# Reshaping a nanobody against phosphoglycolate phosphatase

The target is phosphoglycolate phosphatase from Myxococcales: MGAMRPTVLLFDIDGTLVTTGGAGRRSMELAFQQLHGRPDACDSFKMSGMTDRAIVRKGLHAIGAEDSEAAIDALIAAYVAHLTQEVHRVDEQNYRVFPGMREAVREARSRAGFAVGLGTGNVREGARVKLERVSIYDQFDFGGFGCDNEDRVELIRCGAKAGAARLGLPMEECRVVIIGDTPKDVHAARGIGAECIGVGTGSYTPEVLMEAGATVAFPDFTHRDALAVLLGGR

The starting binder is a nanobody (VHH) of 117 residues: QVQLVESGGGLVQSGDSLRLSCTASGRTGSFLFMGWYRQAPGKRRELVADIIIDGSAVYADSVKGRFTISRDNTKDTVYLQMNSLKPEDTAVYYCNAFSDEERRAYWGKGTQVTVSS

The two are predicted to dock like this:
């Protein structure tokens, strides 16, 4: 039976589960303004799919500042402090869970043999702040987070191992599925031998995500086949 | 127009090494990732190795420890060093590159690698 294979699901946050209406980017700008007087530090590159630590490191490099671990830690702390305020300054219509995602998470959590967690470049506290704003953080019992590793492949591996452990198995004996909206999610999934379900709710279309190597891709999780693929073991 | 051109394939004996290279022509690139897939007769095309522009390489389990991927971003070239080749590595090897700016993947025409026992 397809749904009976032990399954670990790792959901990305930004562009996959939720939109934060720019709160994350604005909080990075505020952190760089606060510590370096350079709110423009991240203007020369795309943040999508990057881990928080990678964003901060690249921002420091872009402004010619030292990228020591202490400098990165300070910016992450400032970013989280600003994020805690900024998520509440976004109007409800611009801060929401993407269509179909609440149901997908709920249905997966109700299934025996499923472990439902996060696979995200957000630091843990940032993930909590973003998802508590929409009351879904408590649905995720584990995850791979940006504070675990700057490299997305390795943080996703950590999340997959944590999910498999909750099922009493090594991750190699589980179906592992990454749900994400960027080519970097696709790459990370392949790096650990996982399936990748792409969603077109970020800045990439399903077609582009398939070009990048996603296992399947959908415009969003209201698509008639998306939940079945998530739950059915392809 | 972007073209990916593979080279370095051939016929070798089990235990030998080969080095594949793939160069992108038609533009200088910020390919987000470049990599290698392979397809053996009667089998699906499978990922062999892939390397992100600023990050780590990833490998199929069947080649870990034997194959090494690297890239030279100044030449838009990706390399696959294949050591300790086995007959099951026999396949057509395809270069792949994904451009974030152009929102698409490119594929080479493939190069044959044949490993005799």
């Amino acid at each position: 039976m397809g749904a009976m294979r032990p399954t670990v699901l790792l959901f990305d946050i930004d562009g996959t589960l939720v939109t934060t209406g720019g709160a994350g980017r604005r909080s990075m700008e505020l952190a760089f303004q606060q510590l370096h007087g350079r709110p423009d530090a991240c203007d020369s590159f795309k943040m999508s799919g990057m881990t928080d630590r990678a964003i901060v490191r690249k921002g420091l490099h872009a402004i010619g500042a030292e990228d020591s671990e202490a400098a990165i830690d300070a910016l992450i702390a400032a970013y989280v402090a600003h994020l805690t305020q900024e998520v509440h300054r976004v109007d409800e219509q611009n801060y929401r869970v993407f269509p179909g995602m609440r149901e997908a998470v709920r249905e997966a959590r109700s299934r025996a043999g499923f472990a439902v967690g996060l696979g995200t470049g957000n630091v843990r506290e940032g993930a909590r702040v973003k998802l508590e704003r929409v009351s879904i953080y408590d649905q995720f019992d584990f995850g791979g987070f940006g504070c675990d590793n700057e490299d997305r492949v390795e943080l996703i591996r950590c999340g997959a191992k944590a999910g498999a452990a909750r099922l009493g198995l090594p991750m190699e004996e589980c179906r592992v599925v990454i749900i994400g909206d960027t080519p970097k999610d696709v790459h990370a999934a392949r790096g650990i031998g996982a399936e990748c379900i792409g969603v077109g709710t970020g800045s990439y279309t399903p077609e582009v995500l398939m070009e990048a190597g996603a296992t399947v891709a959908f415009p969003d999780f209201t698509h008639r086949d998306a939940l079945a693929v998530l739950l059915g073991g392809r | 127009q972007v073209q990916l051109v593979e080279s370095g394939g051939g016929l070798v004996q089990s235990g030998d090494s080969l080095r594949l290279s793939c160069t992108a022509s038609g533009r200088t690139g910020s390919f987000l990732f470049m990599g290698w897939y392979r397809q053996a007769p009667g089998k699906r095309r499978e990922l062999v190795a892939d390397i992100i522009i600023d990050g780590s390489a990833v490998y199929a389990d069947s080649v870990k420890g034997r194959f090494t991927i690297s890239r030279d971003n100044t030449k838009d070239t990706v390399y696959l060093q294949m050591n300790s080749l086995k007959p099951e590595d026999t396949a057509v090897y395809y270069c792949n590159a994904f451009s974030d700016e152009e929102r698409r993947a490119y594929w080479g025409k493939g190069t044959q690698v044949t490993v005799s026992s």

Numbering runs sequentially along each chain and follows no antibody scheme. All structures and binding effects described here are computed, not measured.

The site is largely helical and mixes charged and nonpolar surfaces. The binder's CDR1 and CDR2 loops meet the target around Lys184, His187, Arg190 and Gly191, while CDR3 lies against the target's Pro183, Tyr204, Val208, Glu211 and Ala212. Each variant is built on the best design so far, the incumbent, and compared with it.

## 1. Arginine 103 to proline

If arginine 103 is swapped to proline, predicted binding goes down sharply. In CDR3, Arg103 lies against the target's Tyr204 and Val208 and hydrogen-bonds to the backbone of its Ser203. Proline keeps only the Val208 contact.

The swap removes a positive charge near target Lys46, which now forms a salt bridge with binder Asp100, but this apparently cannot make up for arginine's reach. The starting design remains the incumbent.

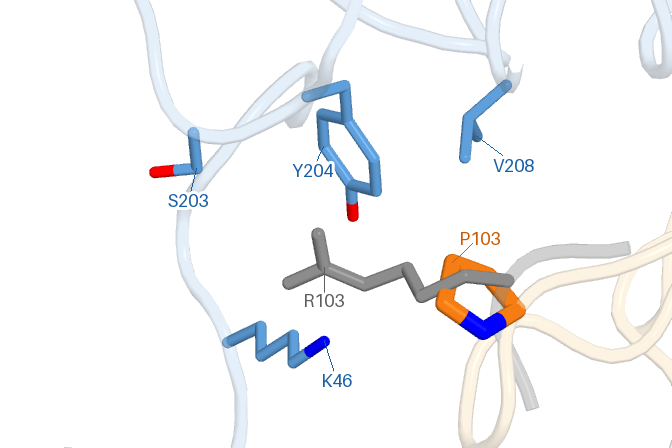
Arginine 103 (gray) to proline (orange), with target Lys46, Ser203, Tyr204 and Val208 in blue. In every panel, a dashed line is a polar contact in that particular model; the text follows the consensus of the predictions, so the two can differ.

## 2. Aspartate 100 to glutamate

The variant with aspartate 100 changed to glutamate is a weaker predicted binder than the incumbent. Asp100, also in CDR3, both rests against target Tyr204 and hydrogen-bonds to it. Glutamate preserves the charge and the bond but loses the packing, which suggests that a close fit against this ring matters.

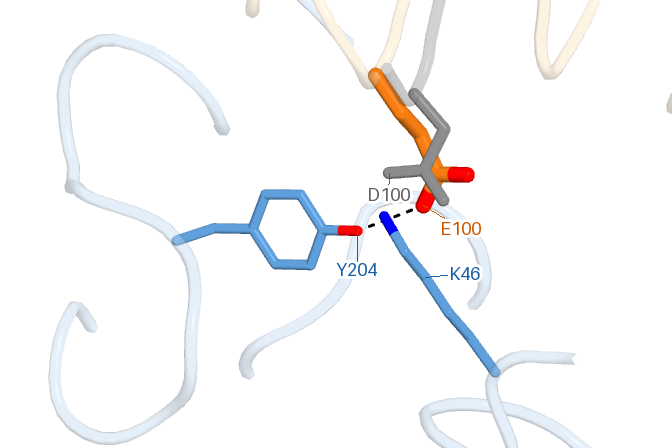
Aspartate 100 to glutamate, with target Lys46 and Tyr204.

## 3. Aspartate 100 to glutamate, alanine 105 to histidine

Swapping aspartate 100 to glutamate and alanine 105 to histidine leaves the binder much weaker in prediction. In the incumbent, Asp100 engages target Tyr204, while Ala105 touches target Glu211 and hydrogen-bonds to it through the binder's backbone. The variant cannot be placed reliably on the target, so contacts do not explain why the pair fares worse than glutamate alone.

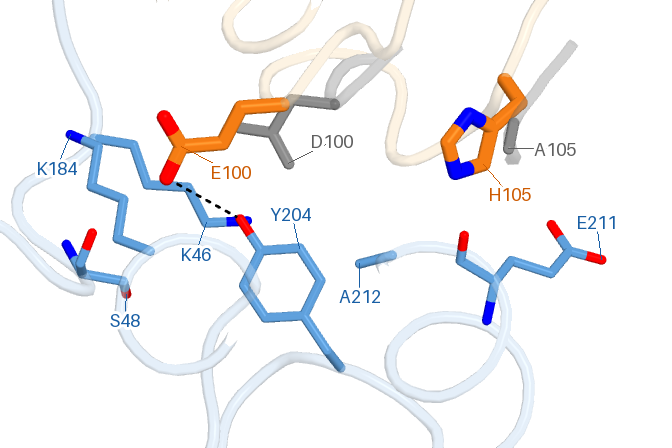
Aspartate 100 to glutamate and alanine 105 to histidine, with target Lys46, Tyr204, Glu211 and Ala212.

## 4. Isoleucine 52 to tryptophan, alanine 105 to asparagine

Once isoleucine 52 is changed to tryptophan and alanine 105 to asparagine, the modelled interaction weakens greatly. Ile52 in CDR2 sits against target Lys184 and His187, and Ala105 against target Glu211. Tryptophan's bulky rings may crowd the helix, but the variant's binding geometry is uncertain and either swap could be responsible.

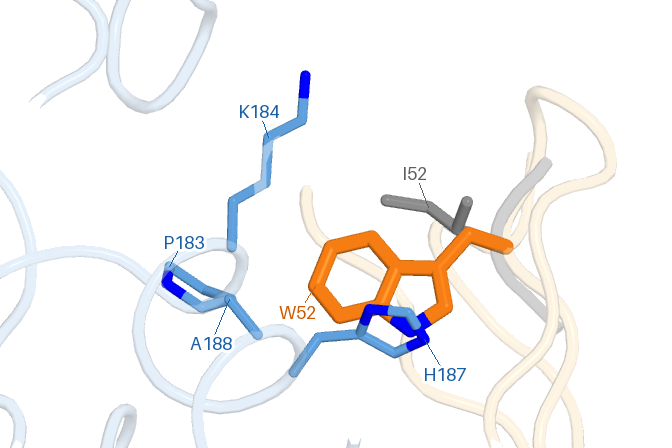
Isoleucine 52 to tryptophan, overlaid on the earlier design's pose, with target Pro183, Lys184, His187 and Ala188.

## 5. Serine 56 to proline, valine 58 to isoleucine

If serine 56 is swapped to proline and valine 58 to isoleucine, predicted binding goes up. Both positions lie in CDR2. Ser56 only grazes target Asp151, Val153 and His187, whereas proline settles against Asp151. Val58 reaches just Gly191 on the target, while the larger isoleucine also meets Val153, His187 and Arg190.

Elsewhere, binder Asp100 gains a salt bridge to target Lys46, and binder Leu47 and Ala105 lose their packing against target Arg190 and Glu211, respectively. A snugger CDR2 probably explains the gain, though neither swap can be credited alone. Both pass into the new incumbent.

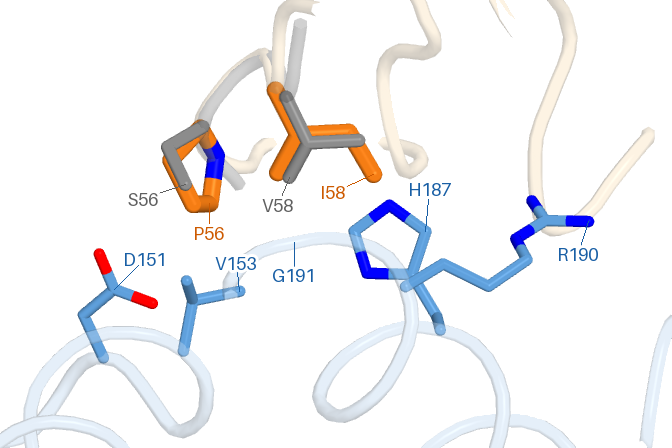
Serine 56 to proline and valine 58 to isoleucine, with target Asp151, Val153, His187, Arg190 and Gly191.

## 6. Isoleucine 58 to methionine, aspartate 100 to asparagine

With isoleucine 58 changed to methionine and aspartate 100 to asparagine, the binder is predicted to be far weaker than the incumbent. A flexible chain replaces the branched one beside target Val153 and His187, and a neutral amide replaces the charge paired with target Lys46. No dependable pose emerges to show which change matters.

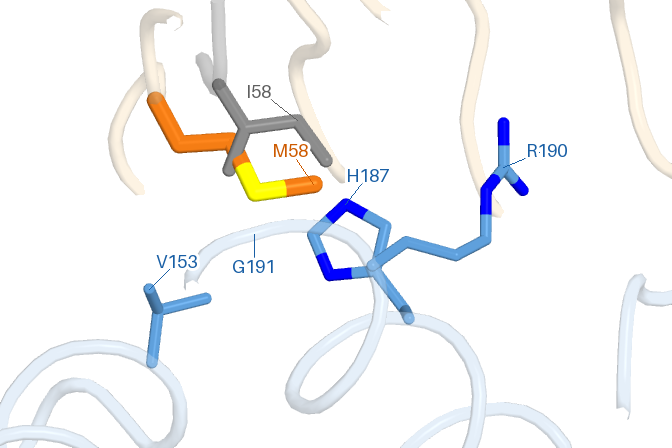
Isoleucine 58 to methionine, with target Val153, His187, Arg190 and Gly191.

## 7. Aspartate 50 to lysine, isoleucine 58 to glutamate

Swapping aspartate 50 to lysine and isoleucine 58 to glutamate leaves a much weaker predicted binder. Asp50 in CDR2 forms a salt bridge with target Arg190, which lysine would be expected to repel. Glutamate brings a charge where Ile58 provides nonpolar packing. Either could hurt, but the variant's placement is too uncertain to confirm this.

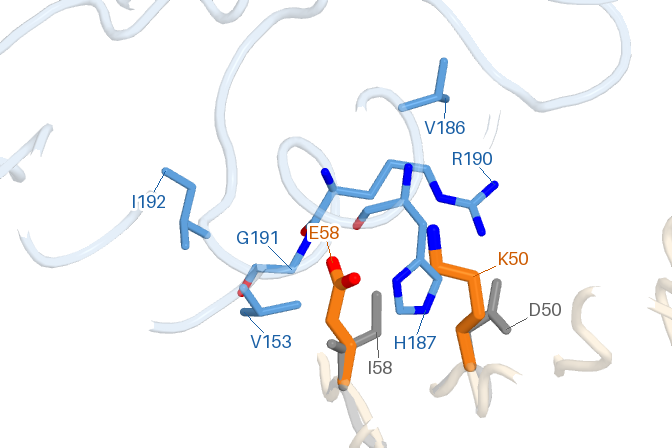
Aspartate 50 to lysine and isoleucine 58 to glutamate, overlaid on the earlier design's pose, with target Val153, His187, Arg190 and Gly191.

## 8. Isoleucine 52 to valine, isoleucine 58 to methionine

Once isoleucine 52 is changed to valine and isoleucine 58 to methionine, the computed interaction weakens sharply. Valine keeps the contact with target His187. Methionine still meets target His187, Arg190 and Gly191 but misses Val153, while binder Ala105 regains its packing against target Glu211.

Isoleucine's branched shape may suit position 58 better, although these modest contact changes do not fully explain so large a drop, and valine may share the blame.

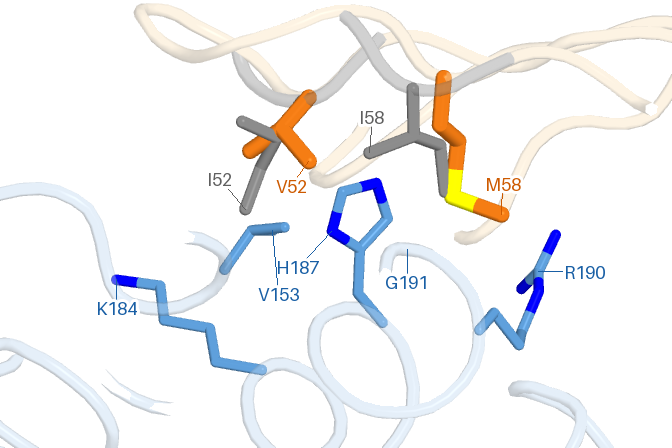
Isoleucine 52 to valine and isoleucine 58 to methionine, with target Val153, Lys184, His187, Arg190 and Gly191.

## 9. Aspartate 50 to glycine, phenylalanine 98 to leucine

If aspartate 50 is swapped to glycine and phenylalanine 98 to leucine, predicted binding falls steeply. Phe98 in CDR3 covers a mostly nonpolar patch formed by target Pro183, Val208, Glu211 and Ala212. Leucine probably fills it less well, and glycine has no side chain to pair with target Arg190. Both ideas rest on chemistry alone, since the modelled complex is unreliable.

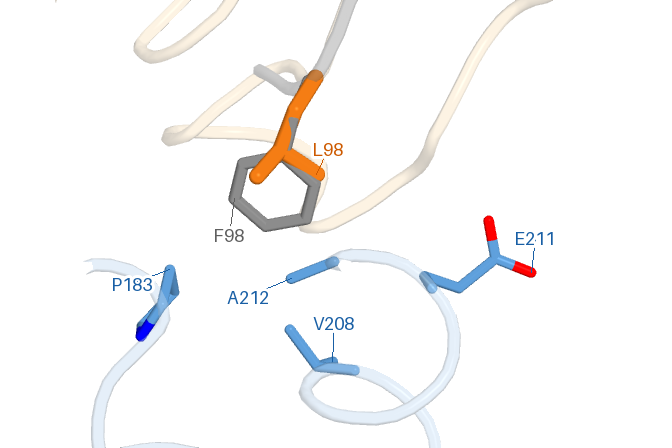
Phenylalanine 98 to leucine, overlaid on the earlier design's pose, with target Pro183, Val208, Glu211 and Ala212.

## 10. Phenylalanine 33 to valine

The variant with phenylalanine 33 changed to valine is expected to bind far more weakly than the incumbent. From CDR1, Phe33 spans target His187 and Ala212, whereas valine reaches only His187. The small side chain likely leaves empty much of the space that the aromatic ring fills.

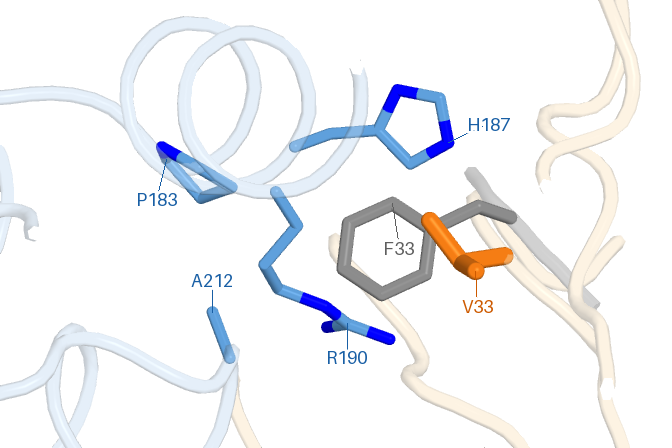
Phenylalanine 33 to valine, with target Pro183, His187, Arg190 and Ala212.

## 11. Leucine 32 to valine, proline 56 to arginine

Swapping leucine 32 to valine and proline 56 to arginine leaves predicted binding much weaker. Leu32 in CDR1 leans on target Lys184, and Pro56 on target Asp151. Valine may be too short, and although arginine could pair with Asp151, it also brings bulk and positive charge toward target Arg152. Without a trustworthy pose, the cause stays open.

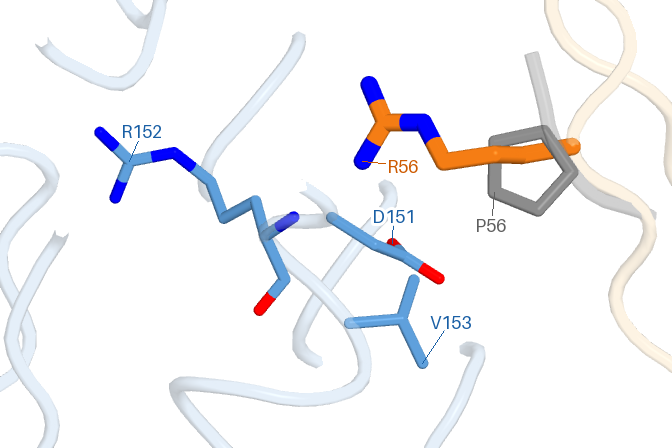
Proline 56 to arginine, overlaid on the earlier design's pose, with target Asp151, Arg152 and Val153.

## 12. Aspartate 100 to threonine

Once aspartate 100 is changed to threonine, the modelled interaction weakens greatly. Threonine loses the salt bridge to target Lys46 and the hydrogen bond to target Tyr204, and now only brushes that ring. Binder Arg103 no longer sits near the like charge of Lys46, but this does not compensate. As with glutamate, a looser fit against Tyr204 is a plausible cause.

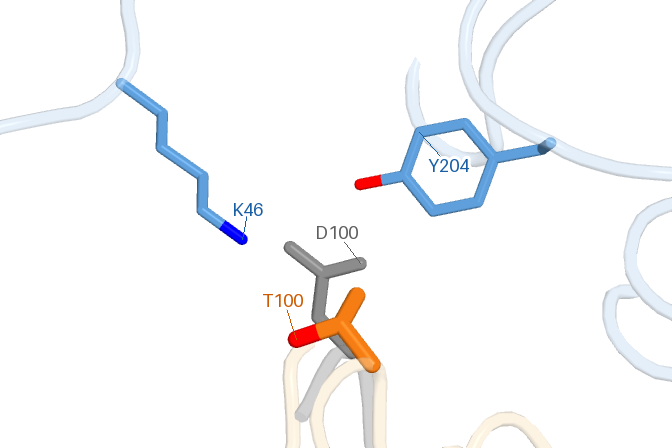
Aspartate 100 to threonine, with target Lys46 and Tyr204.

## 13. Isoleucine 52 to tyrosine, phenylalanine 98 to tryptophan

If isoleucine 52 is swapped to tyrosine and phenylalanine 98 to tryptophan, computed binding drops a long way. Both swaps enlarge side chains that already touch the target, Ile52 at His187 and Phe98 at the patch around Pro183 and Ala212. Crowding is a reasonable guess, but the variant finds no convincing position in which to check it.

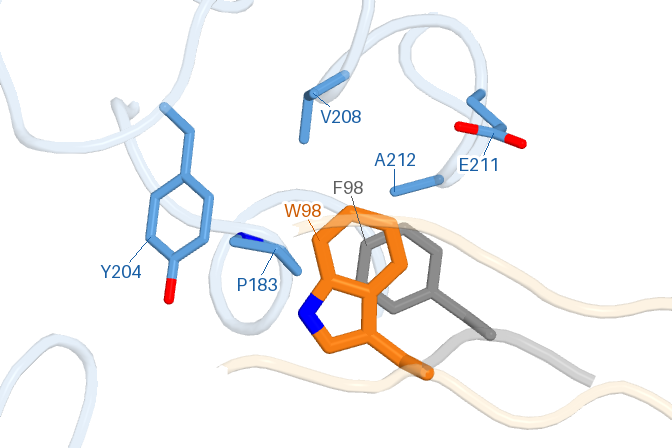
Phenylalanine 98 to tryptophan, with target Pro183, Tyr204, Val208, Glu211 and Ala212.

## 14. Phenylalanine 33 to tyrosine

With phenylalanine 33 changed to tyrosine, the binder is predicted to be weaker than the incumbent. Tyrosine keeps the packing against target His187 and Ala212 and adds a hydrogen bond to the Ala212 backbone, so the contacts do not explain the loss. Perhaps stripping water from the hydroxyl costs more than the new bond returns.

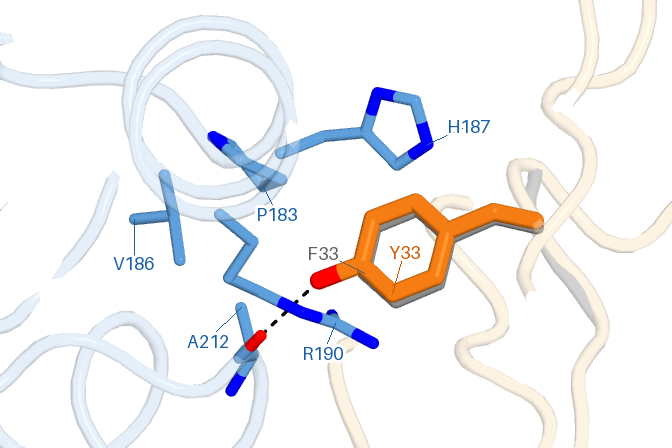
Phenylalanine 33 to tyrosine, with target Pro183, Val186, His187, Arg190 and Ala212.

## 15. Isoleucine 52 to aspartate, aspartate 100 to proline

Swapping isoleucine 52 to aspartate and aspartate 100 to proline leaves a stronger predicted binder. Where Ile52 touches target His187, Asp52 lies against target Lys184 and forms a salt bridge with it. Pro100 gives up the polar bonds to target Lys46 and Tyr204 but stays packed against the tyrosine, as glutamate and threonine do not.

Binder Asp50 trades its salt bridge with target Arg190 for contact with His187, and binder Phe33 and Phe98 lose touch with target Ala212 and Val208, respectively. The new charge pair may outweigh these losses, and proline may stiffen CDR3, but their shares cannot be separated. This variant becomes the incumbent.

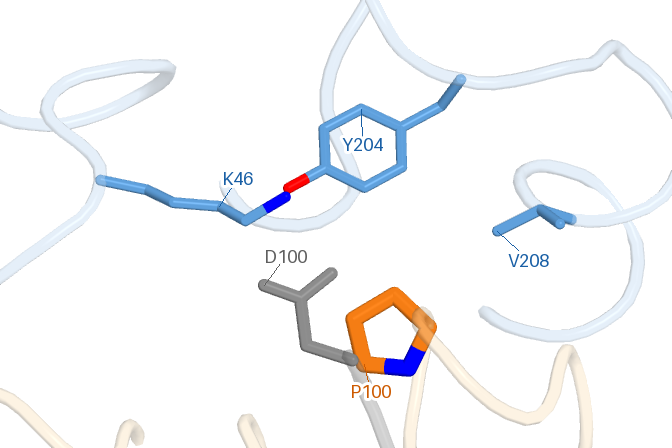
Aspartate 100 to proline, with target Lys46, Tyr204 and Val208.

## 16. Alanine 105 to histidine

Once alanine 105 is changed to histidine, the predicted interaction strengthens. In the incumbent, Ala105 holds target Glu211 only by a hydrogen bond from the binder's backbone. Histidine lies against Glu211 and hydrogen-bonds to that residue's backbone, so its larger, polar ring probably fits this spot more fully.

The swap is kept. It also appears in variant 3, alongside Glu100 and on an earlier design, which shows that a losing pair can contain a swap that is useful in another setting.

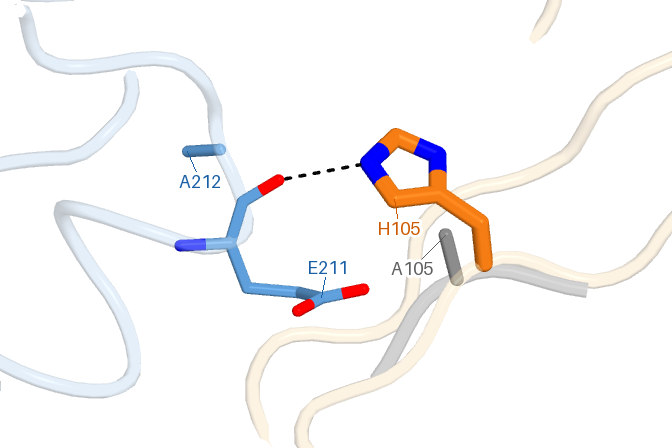
Alanine 105 to histidine, with target Glu211 and Ala212.

## What this target wants from a binder

The best design overall is variant 16: QVQLVESGGGLVQSGDSLRLSCTASGRTGSFLFMGWYRQAPGKRRELVADIDIDGPAIYADSVKGRFTISRDNTKDTVYLQMNSLKPEDTAVYYCNAFSPEERRHYWGKGTQVTVSS

It carries Asp52, Pro56, Ile58, Pro100 and His105. Its interface is modelled with confidence, and it is predicted to bind far better than the starting design.

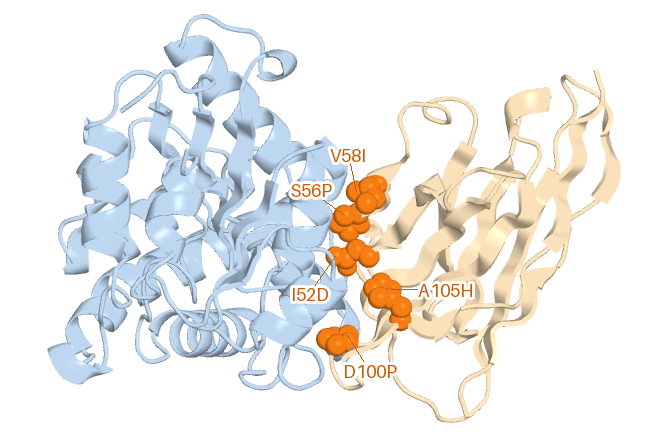
The final complex, with the target pale blue, the binder pale orange and the side chains that differ from the start as orange spheres.

The predictions favor phenylalanine at binder positions 33 and 98, covering the target around Pro183, His187 and Ala212. In CDR2 they favor compact packing, with Pro56 against target Asp151 and branched Ile58 reaching from target Val153 to Gly191. Acidic side chains suit the nearby lysines: in the final model, binder Asp52 and Asp54 both pair with target Lys184, and Asp54 also with target Lys58, while binder Asp50 hydrogen-bonds to target His187.

In CDR3, the predictions favor a residue at 100 that fits closely against target Tyr204, and it need not be charged. They also prefer arginine to proline at 103, and histidine at 105 beside target Glu211.

They argue against shrinking the binder's Phe33 or adding a hydroxyl to it, and against glutamate or threonine at 100. Less firmly, because the evidence comes from paired swaps, they discourage large aromatics at 52, arginine at 56, methionine or glutamate at 58, and replacing Leu32, Asp50 or Phe98.